# Designing a minibinder against an IclR family regulator

The target was an IclR family transcriptional regulator from Gammaproteobacteria.

Target sequence: MSETKYLSNQICRVLRLQKVLAGHENTGLTISEIATRLDTTASQILRDLANLQNEGFAERCPWDDNRWRLGAALAQISNRVRLHLDQAQLQLQQDITNYSKVF

Starting binder sequence: SSIDEAIKIDYRAFRRFARREARRLRRRGGDGESAEAIAEALERDFRSTLSSLSRLAEEDGDDDEALEALRDIFRIYRRRVERELRR

The predicted pose of the binder on its target:
């Protein structure tokens, strides 16, 4: 009854994996810790991490090959959104200036 | 074990593939030093991932799932070689 025709378990798990990694950038998580939190097998998590790593969304920690953290891709996406919003704000300020003129 | 033997086969095949692609890029006048460094980094990363898979397959006790993961991981790493070295 709760099955959704278009949900992919693997896609949803991969998205949740990124949420689990968030906040652990200085410590990292082991595959076993991630698998426990997502209630799945460690082999599935390793496969997911390999996919995320391929796209820059996960990486091994520099100090421990057995620990994983978020890659730079999500932060880079956020920075791009912020830049775009800053540009929109500058255009709005220009419009405000132009429309505030009286003749 | 069956998974450990498959890992050995896939590592050797990957190493041959990565080194061949690095040599091919160097012959085309590309940055040969960078190509070899990229191939070596990919080999180390793949070896670390395979070591993790071997250890985790023992803990999980599910060779079929580990073999499926190996196939997908091998395909992912070959794609990384193609992206980095076939330009």
């Amino acid at each position: 009854m709760s099955e959704t025709k278009y949900l992919s378990n693997q896609i949803c798990r991969v998205l949740r994996l990124q949420k689990v990694l968030a906040g652990h950038e200085n410590t990292g998580l082991t595959i076993s810790e991630i698998a426990t939190r997502l209630d799945t097998t460690a082999s599935q998590i390793l496969r997911d991490l390999a996919n995320l790593q391929n796209e820059g969304f996960a990486e091994r920690c520099p100090w421990d090959d057995n620990r994983w953290r978020l890659g730079a891709a999500l932060a880079q996406i956020s920075n791009r959104v912020r830049l775009h919003l800053d540009q929109a704000q500058l255009q709005l300020q220009q419009d405000i200036t132009n429309y505030s003129k009286v003749f | 074990s069956s998974i450990d033997e498959a890992i050995k086969i896939d590592y050797r095949a990957f190493r041959r593939f990565a080194r061949r692609e690095a040599r091919r890029l160097r012959r085309r006048g590309g940055d040969g030093e960078s190509a070899e460094a990229i191939a070596e980094a990919l080999e180390r990363d793949f070896r670390s991932t395979l070591s993790s898979l071997s250890r985790l397959a023992e803990e999980d006790g599910d060779d079929d799932e580990a073999l499926e993961a190996l196939r997908d991981i091998f395909r992912i790493y070959r794609r990384r070689v193609e992206r980095e070295l076939r330009r």

All structures and binding outcomes here were computed rather than measured, and may be mistaken.

## Helix 2 and the start of helix 3

Trial 1 changed S to L at position 48, in the binder's second helix, and the predicted association was favored over that of the starting design. Serine had rested against target R60, while leucine reached target D65 as well. The extra buried surface may have outweighed the loss of a hydrogen bond between binder R55 and target N66. This variant became the incumbent.

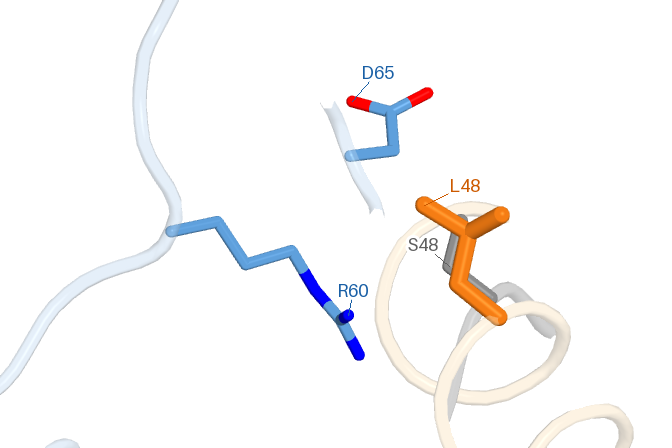
The S to L edit at position 48 beside target R60 and D65, with the old side chain gray, the new one orange and target residues blue. Each close-up shows one of several predicted models, with close polar atoms joined by dashes; the description keeps to bonds found in a majority of the models.

Trial 2 changed L to W at position 53 and D to T at position 60, and predicted engagement faded sharply. The leucine had lain against target S43 and L46, and the aspartate had hydrogen-bonded to the backbone of target A42. No reliable bound arrangement emerged. Tryptophan may have been too bulky, but the edits could not be judged separately.

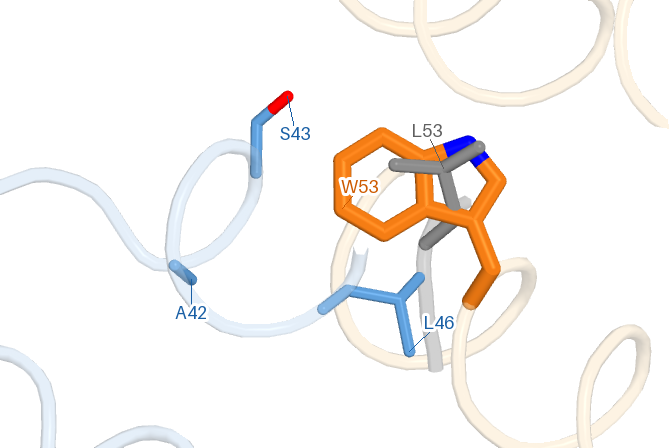
The L to W edit at position 53, with target A42, S43 and L46.

In trial 3, with E to R at position 65 and R to N at position 83 installed, the design was predicted to be a far inferior binder. These edits sat at opposite ends of helix 3, where the glutamate had hydrogen-bonded to target T41 and Q44 and the arginine to target N54. The variant could not be placed with confidence, possibly because a positive charge at 65 sat poorly near target R47.

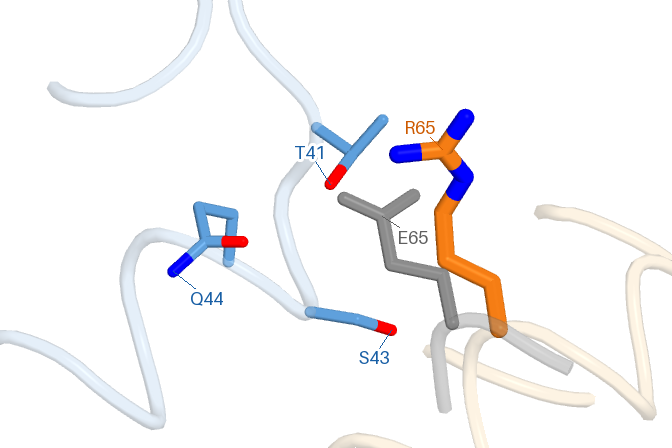
The E to R edit at position 65, with target T41, S43 and Q44.

Trial 4 changed D to R at position 45 and A to T at position 69, after which modelled binding was better than the incumbent's. Position 45 gave up a salt bridge with target R60 and a hydrogen bond to target Q53, instead lying against Q53 and bonding to target N54. At 69, alanine had touched target S43, whereas threonine's hydroxyl allowed a hydrogen bond to target R47. Binder L48 and S52 also formed hydrogen bonds to R60, perhaps compensating for the salt bridge. Both edits were kept.

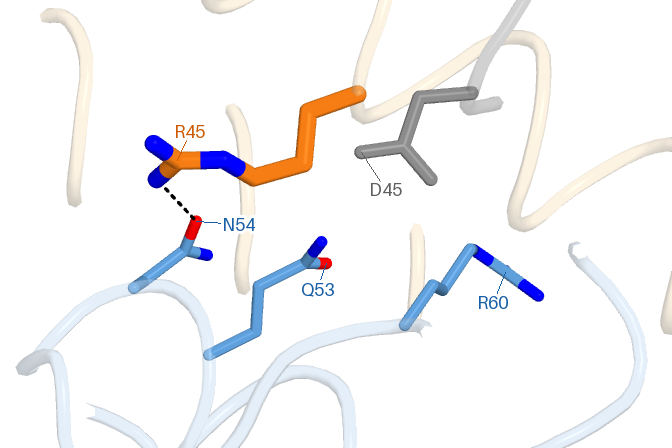
The D to R edit at position 45, with target Q53, N54 and R60.

## The middle of the interface and its flanks

Trial 5 combined R to V at position 45, E to Y at position 65 and I to L at position 73. If tested, this variant would be expected to come out far behind the incumbent. The edits removed the arginine's hydrogen bond to target N54 and the glutamate's salt bridge with target R47, and reshaped a side chain touching target L46. With no dependable complex, the cause remained unresolved.

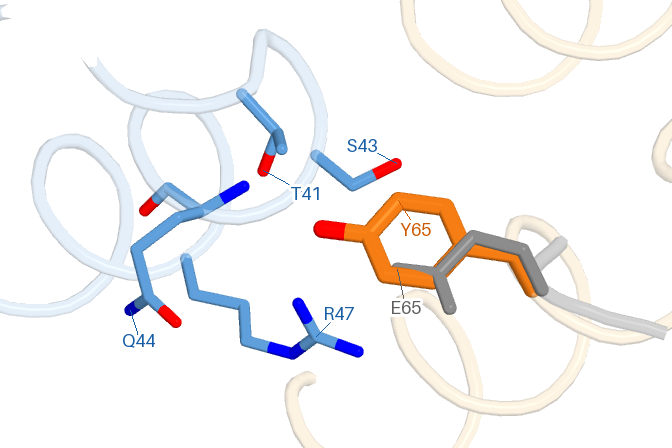
The E to Y edit at position 65, overlaid on the earlier design's pose, with target T41, S43, Q44 and R47.

Trial 6 changed R to N at position 45, L to G at position 48 and T to F at position 49: predicted binding deteriorated greatly. Phenylalanine spread across target L46, L49, A50, Q53 and W68, but lacked threonine's hydrogen bond to target R60. Asparagine only grazed Q53. Glycine kept the backbone bond to R60 but lost leucine's side-chain contacts, and may have destabilized the helix. Broader contact at one position had not rescued the combination.

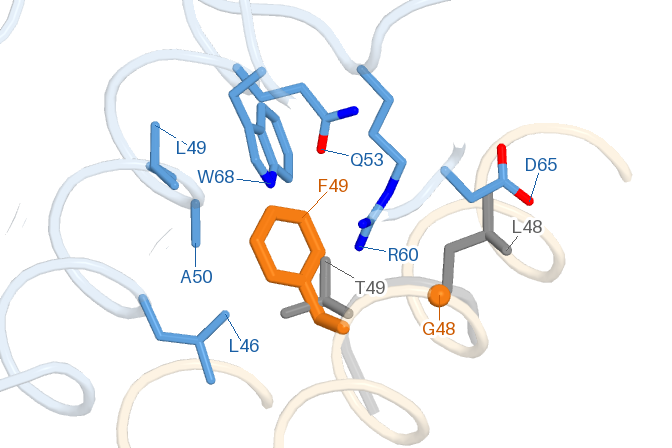
The T to F edit at position 49 and L to G at 48, with target residues including L46, A50, R60 and W68.

In trial 7, for the binder carrying E to D at position 65, the computed association was disfavored relative to the incumbent. Aspartate kept the salt bridge with target R47 and hydrogen-bonded to target S43, against which glutamate had packed. Farther away, binder R45 lost its bond to target N54. Since the charge was unchanged, this single edit suggested that glutamate's extra reach mattered.

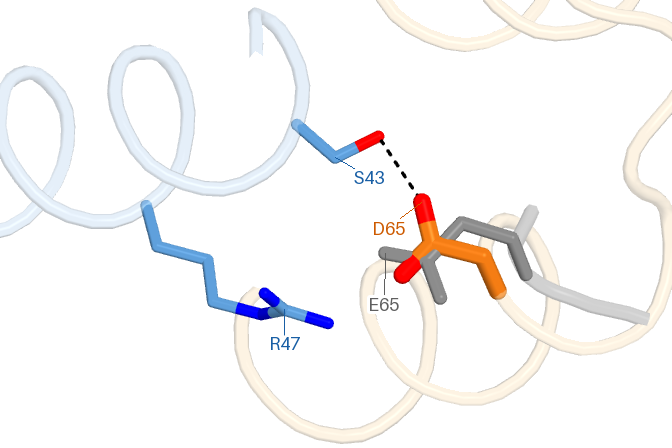
The E to D edit at position 65, with target S43 and R47.

Trial 8 changed S to R at position 51 and R to K at position 80, and engagement was predicted to intensify. Neither residue at 51 made a persistent target contact, and lysine at 80 simply preserved arginine's packing and backbone hydrogen bond at target N54. The contacts did not explain the gain. Both edits were carried forward.

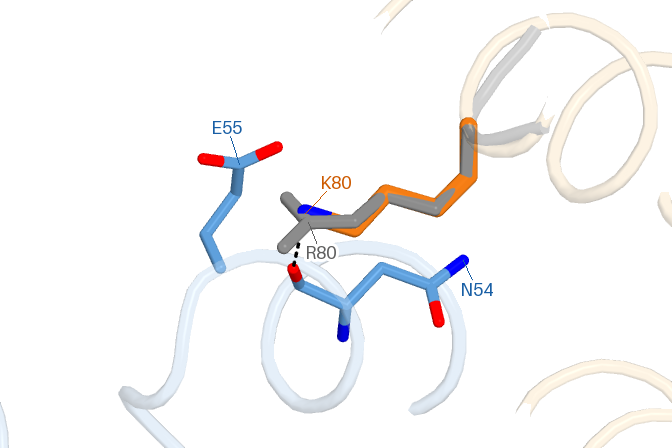
The R to K edit at position 80, with target N54 and E55.

In trial 9, with L to H at position 53 and T to Y at position 69 installed, the design was expected to prove a much weaker binder. Leucine had covered target L46, and threonine had hydrogen-bonded to target R47. No credible docking remained, perhaps because the rings did not fit where the smaller side chains had sat.

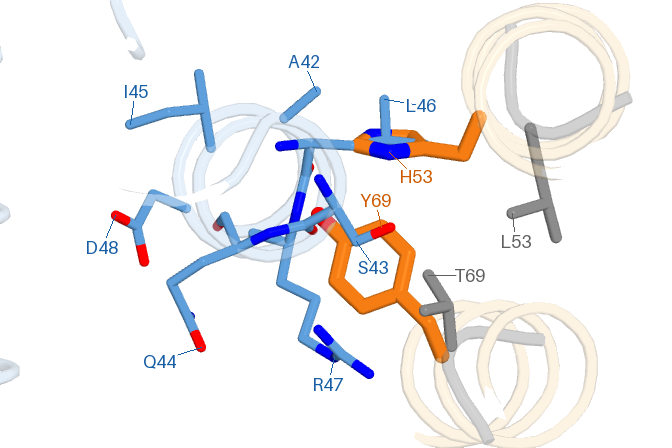
The L to H edit at position 53 and T to Y at 69, overlaid on the earlier design's pose, with target residues including S43, L46 and R47.

## The surface around target L46 and R60

Trial 10 changed T to L at position 49, S to D at position 52 and L to I at position 56. Predicted binding was better than the incumbent's. Position 49 shifted from target L46 to target A50 and W68, nonpolar partners suited to leucine. Aspartate replaced serine's hydrogen bond to target R60 with a salt bridge, touching target I31 as well as L46. Isoleucine kept leucine's contacts with target A42 and L46 and added target S43.

Elsewhere, binder R51 bonded to target N66, though it approached the like charge of R60, and binder R45 lost its contacts. Closer packing and the new charge pair plausibly contributed, but no edit was isolated. All three entered the incumbent.

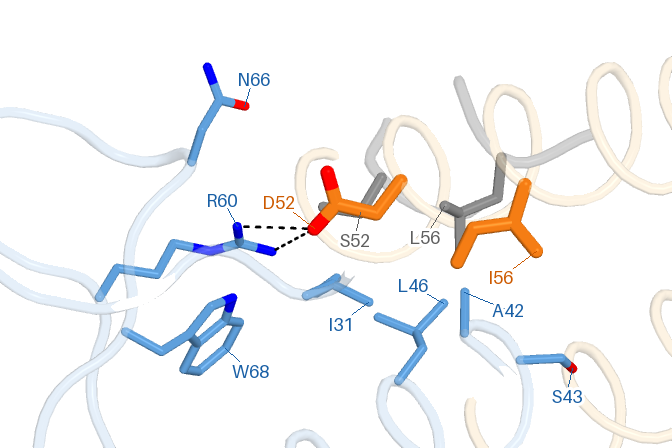
The S to D edit at position 52 and L to I at 56, with target residues including I31, A42, L46 and R60.

Trial 11 combined R to F at position 55, E to Y at position 65 and T to A at position 69. In a test, it would be expected to fall far behind the incumbent. The original side chains had all made hydrogen bonds to the target: arginine to N66, glutamate to T41 and S43, and threonine to S43 and R47. The variant found no convincing placement. Alanine at 69 had been tolerated earlier, which pointed tentatively to the aromatic edits.

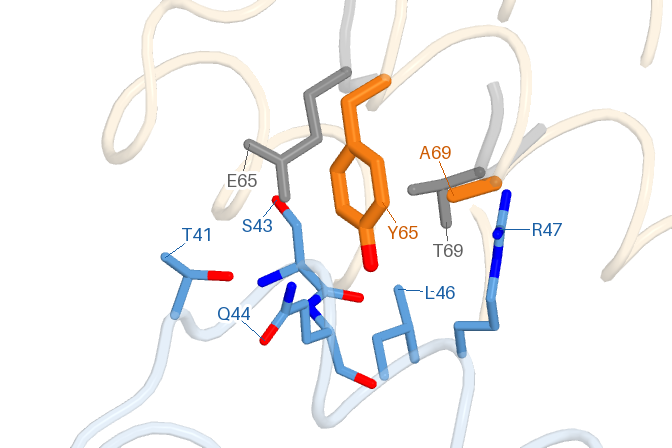
The E to Y edit at position 65 and T to A at 69, with target residues including T41, S43 and R47.

Trial 12 changed K to A at position 8 and A to T at position 35: computed binding held about steady. These positions, in helices 1 and 2, had no lasting target contact before or after, which probably explained the indifference. The incumbent stayed.

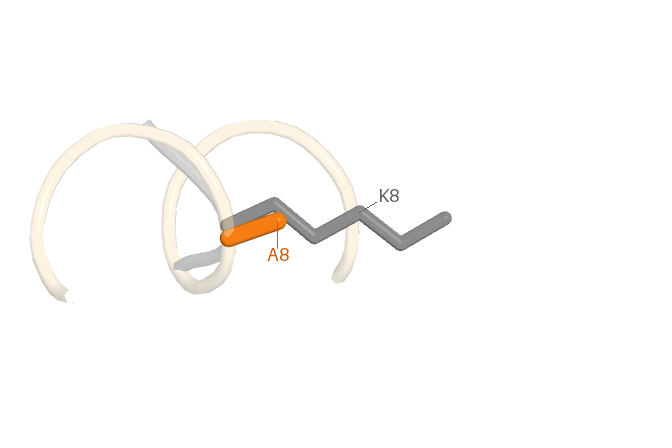
The K to A edit at position 8, with no target residue near enough to draw.

In trial 13, for the binder carrying D to E at position 52, I to V at position 56 and D to S at position 72, the predicted association was strongly disfavored. Glutamate kept the salt bridge with target R60 but lost target I31. Valine no longer reached target L46, and serine touched target R47 without aspartate's salt bridge. Binder R51 also lost a salt bridge with target D65. Together these losses apparently outweighed new hydrogen bonds from binder D60 to the target backbone.

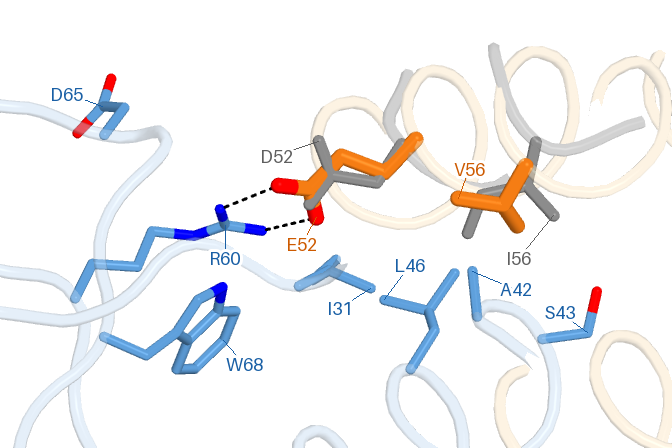
The D to E edit at position 52 and I to V at 56, with target residues including I31, A42, L46 and R60.

Trial 14 changed L to E at position 53, E to Q at position 65 and R to F at position 83, and modelled engagement dropped steeply. No trustworthy complex formed. The arginine had only brushed target N54, so likelier causes were placing a charge against nonpolar target L46 and neutralizing the glutamate that had bonded to target T41 and S43.

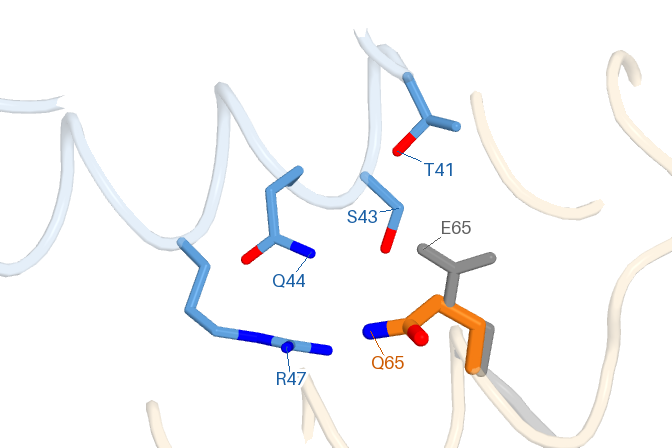
The E to Q edit at position 65, overlaid on the earlier design's pose, with target T41, S43, Q44 and R47.

In trial 15, with D to Y at position 52 installed alone, the design was predicted to be a far poorer binder. Aspartate had nestled against target I31 and L46 while pairing with target R60, and tyrosine yielded no reliable arrangement. Because neutral serine had been tolerated earlier, bulk probably mattered alongside the lost charge.

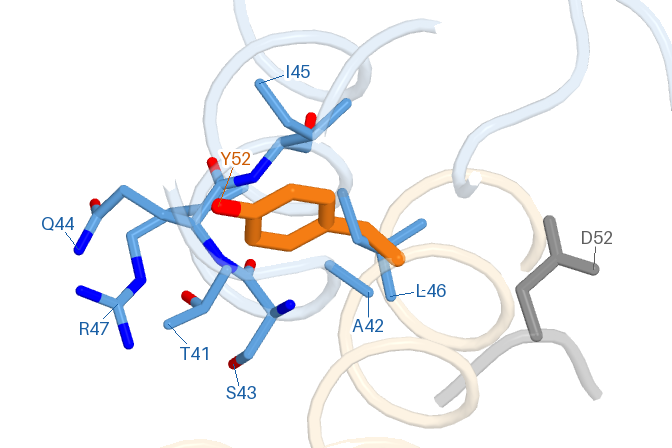
The D to Y edit at position 52, overlaid on the earlier design's pose, with target residues including A42, S43 and L46.

Trial 16 changed D to K at position 52, after which computed binding was much worse than the incumbent's. Again the binder could not be confidently placed. Lysine was longer than aspartate and presumably turned attraction to target R60 into repulsion.

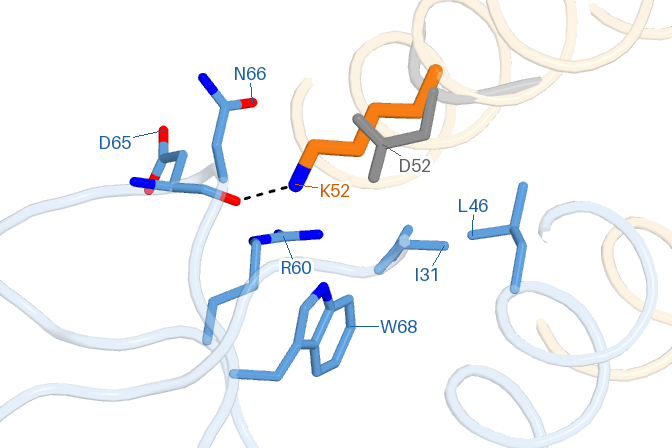
The D to K edit at position 52, with target residues including I31, L46 and R60.

## The rim of the interface

Trial 17 changed K to R at position 80, and if tested it would be expected to come out roughly level with the incumbent. Lysine had scarcely met target N54, while arginine hydrogen-bonded to both its backbone and side chain. Such peripheral bonds may have been worth little in competition with water. Lysine was retained.

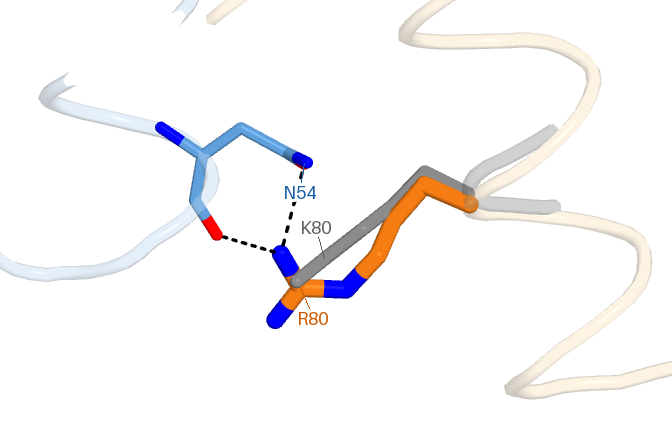
The K to R edit at position 80, with target N54.

Trial 18 changed S to R at position 54: predicted binding was essentially unchanged. Neither side chain, in helix 2, held a contact with the target. Binder R45 regained contact with target Q53 without evident benefit, and the incumbent stayed.

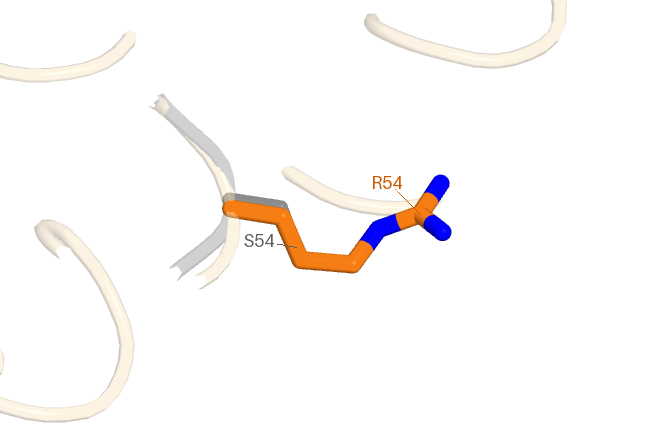
The S to R edit at position 54, with no target residue near enough to draw.

## What the target wants from a binder

The best design came from trial 10 and had accumulated the edits of trials 1, 4, 8 and 10. It was predicted to bind far better than the start, through a confidently modelled interface.

Final binder sequence: SSIDEAIKIDYRAFRRFARREARRLRRRGGDGESAEAIAEALERRFRLLLRDLSRIAEEDGDDDEALETLRDIFRIYRRKVERELRR

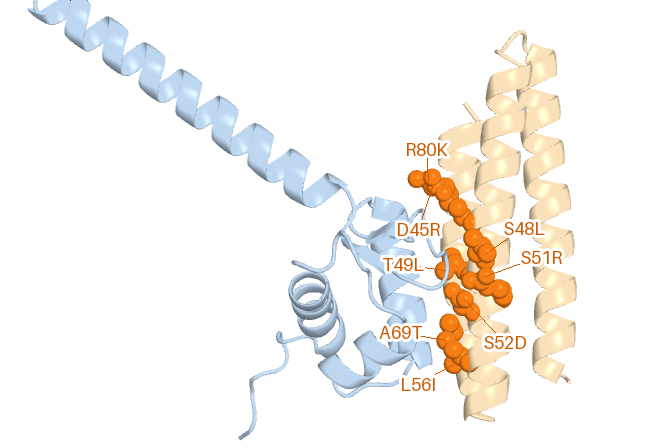
The whole final complex, with the target pale blue, the binder pale orange and side chains that differ from the start as orange spheres.

The predictions favored aliphatic side chains across helices 2 and 3. Binder L53, I56 and I73 covered target L46, binder L49 met target A50 and W68, and binder I76 lay along target A50, N51 and N54. Leucine at 48, against target R60 and D65, was the only gain traced to a single edit.

Around this core, they favored well-fitted polar groups. Binder D52 paired with target R60, and binder D72 with target R47. Binder E65 and T69 hydrogen-bonded to the target's T41, S43 and R47 patch, while binder R51 and R55 reached target N66. Binder positions 8, 35, 54 and 80 tolerated the edits tried.

The clearest things to avoid were a bulky or positive side chain at binder position 52 and a shortened acid at 65. Every other replacement at 65, and every replacement of binder L53, also accompanied a large predicted loss, although always alongside other edits.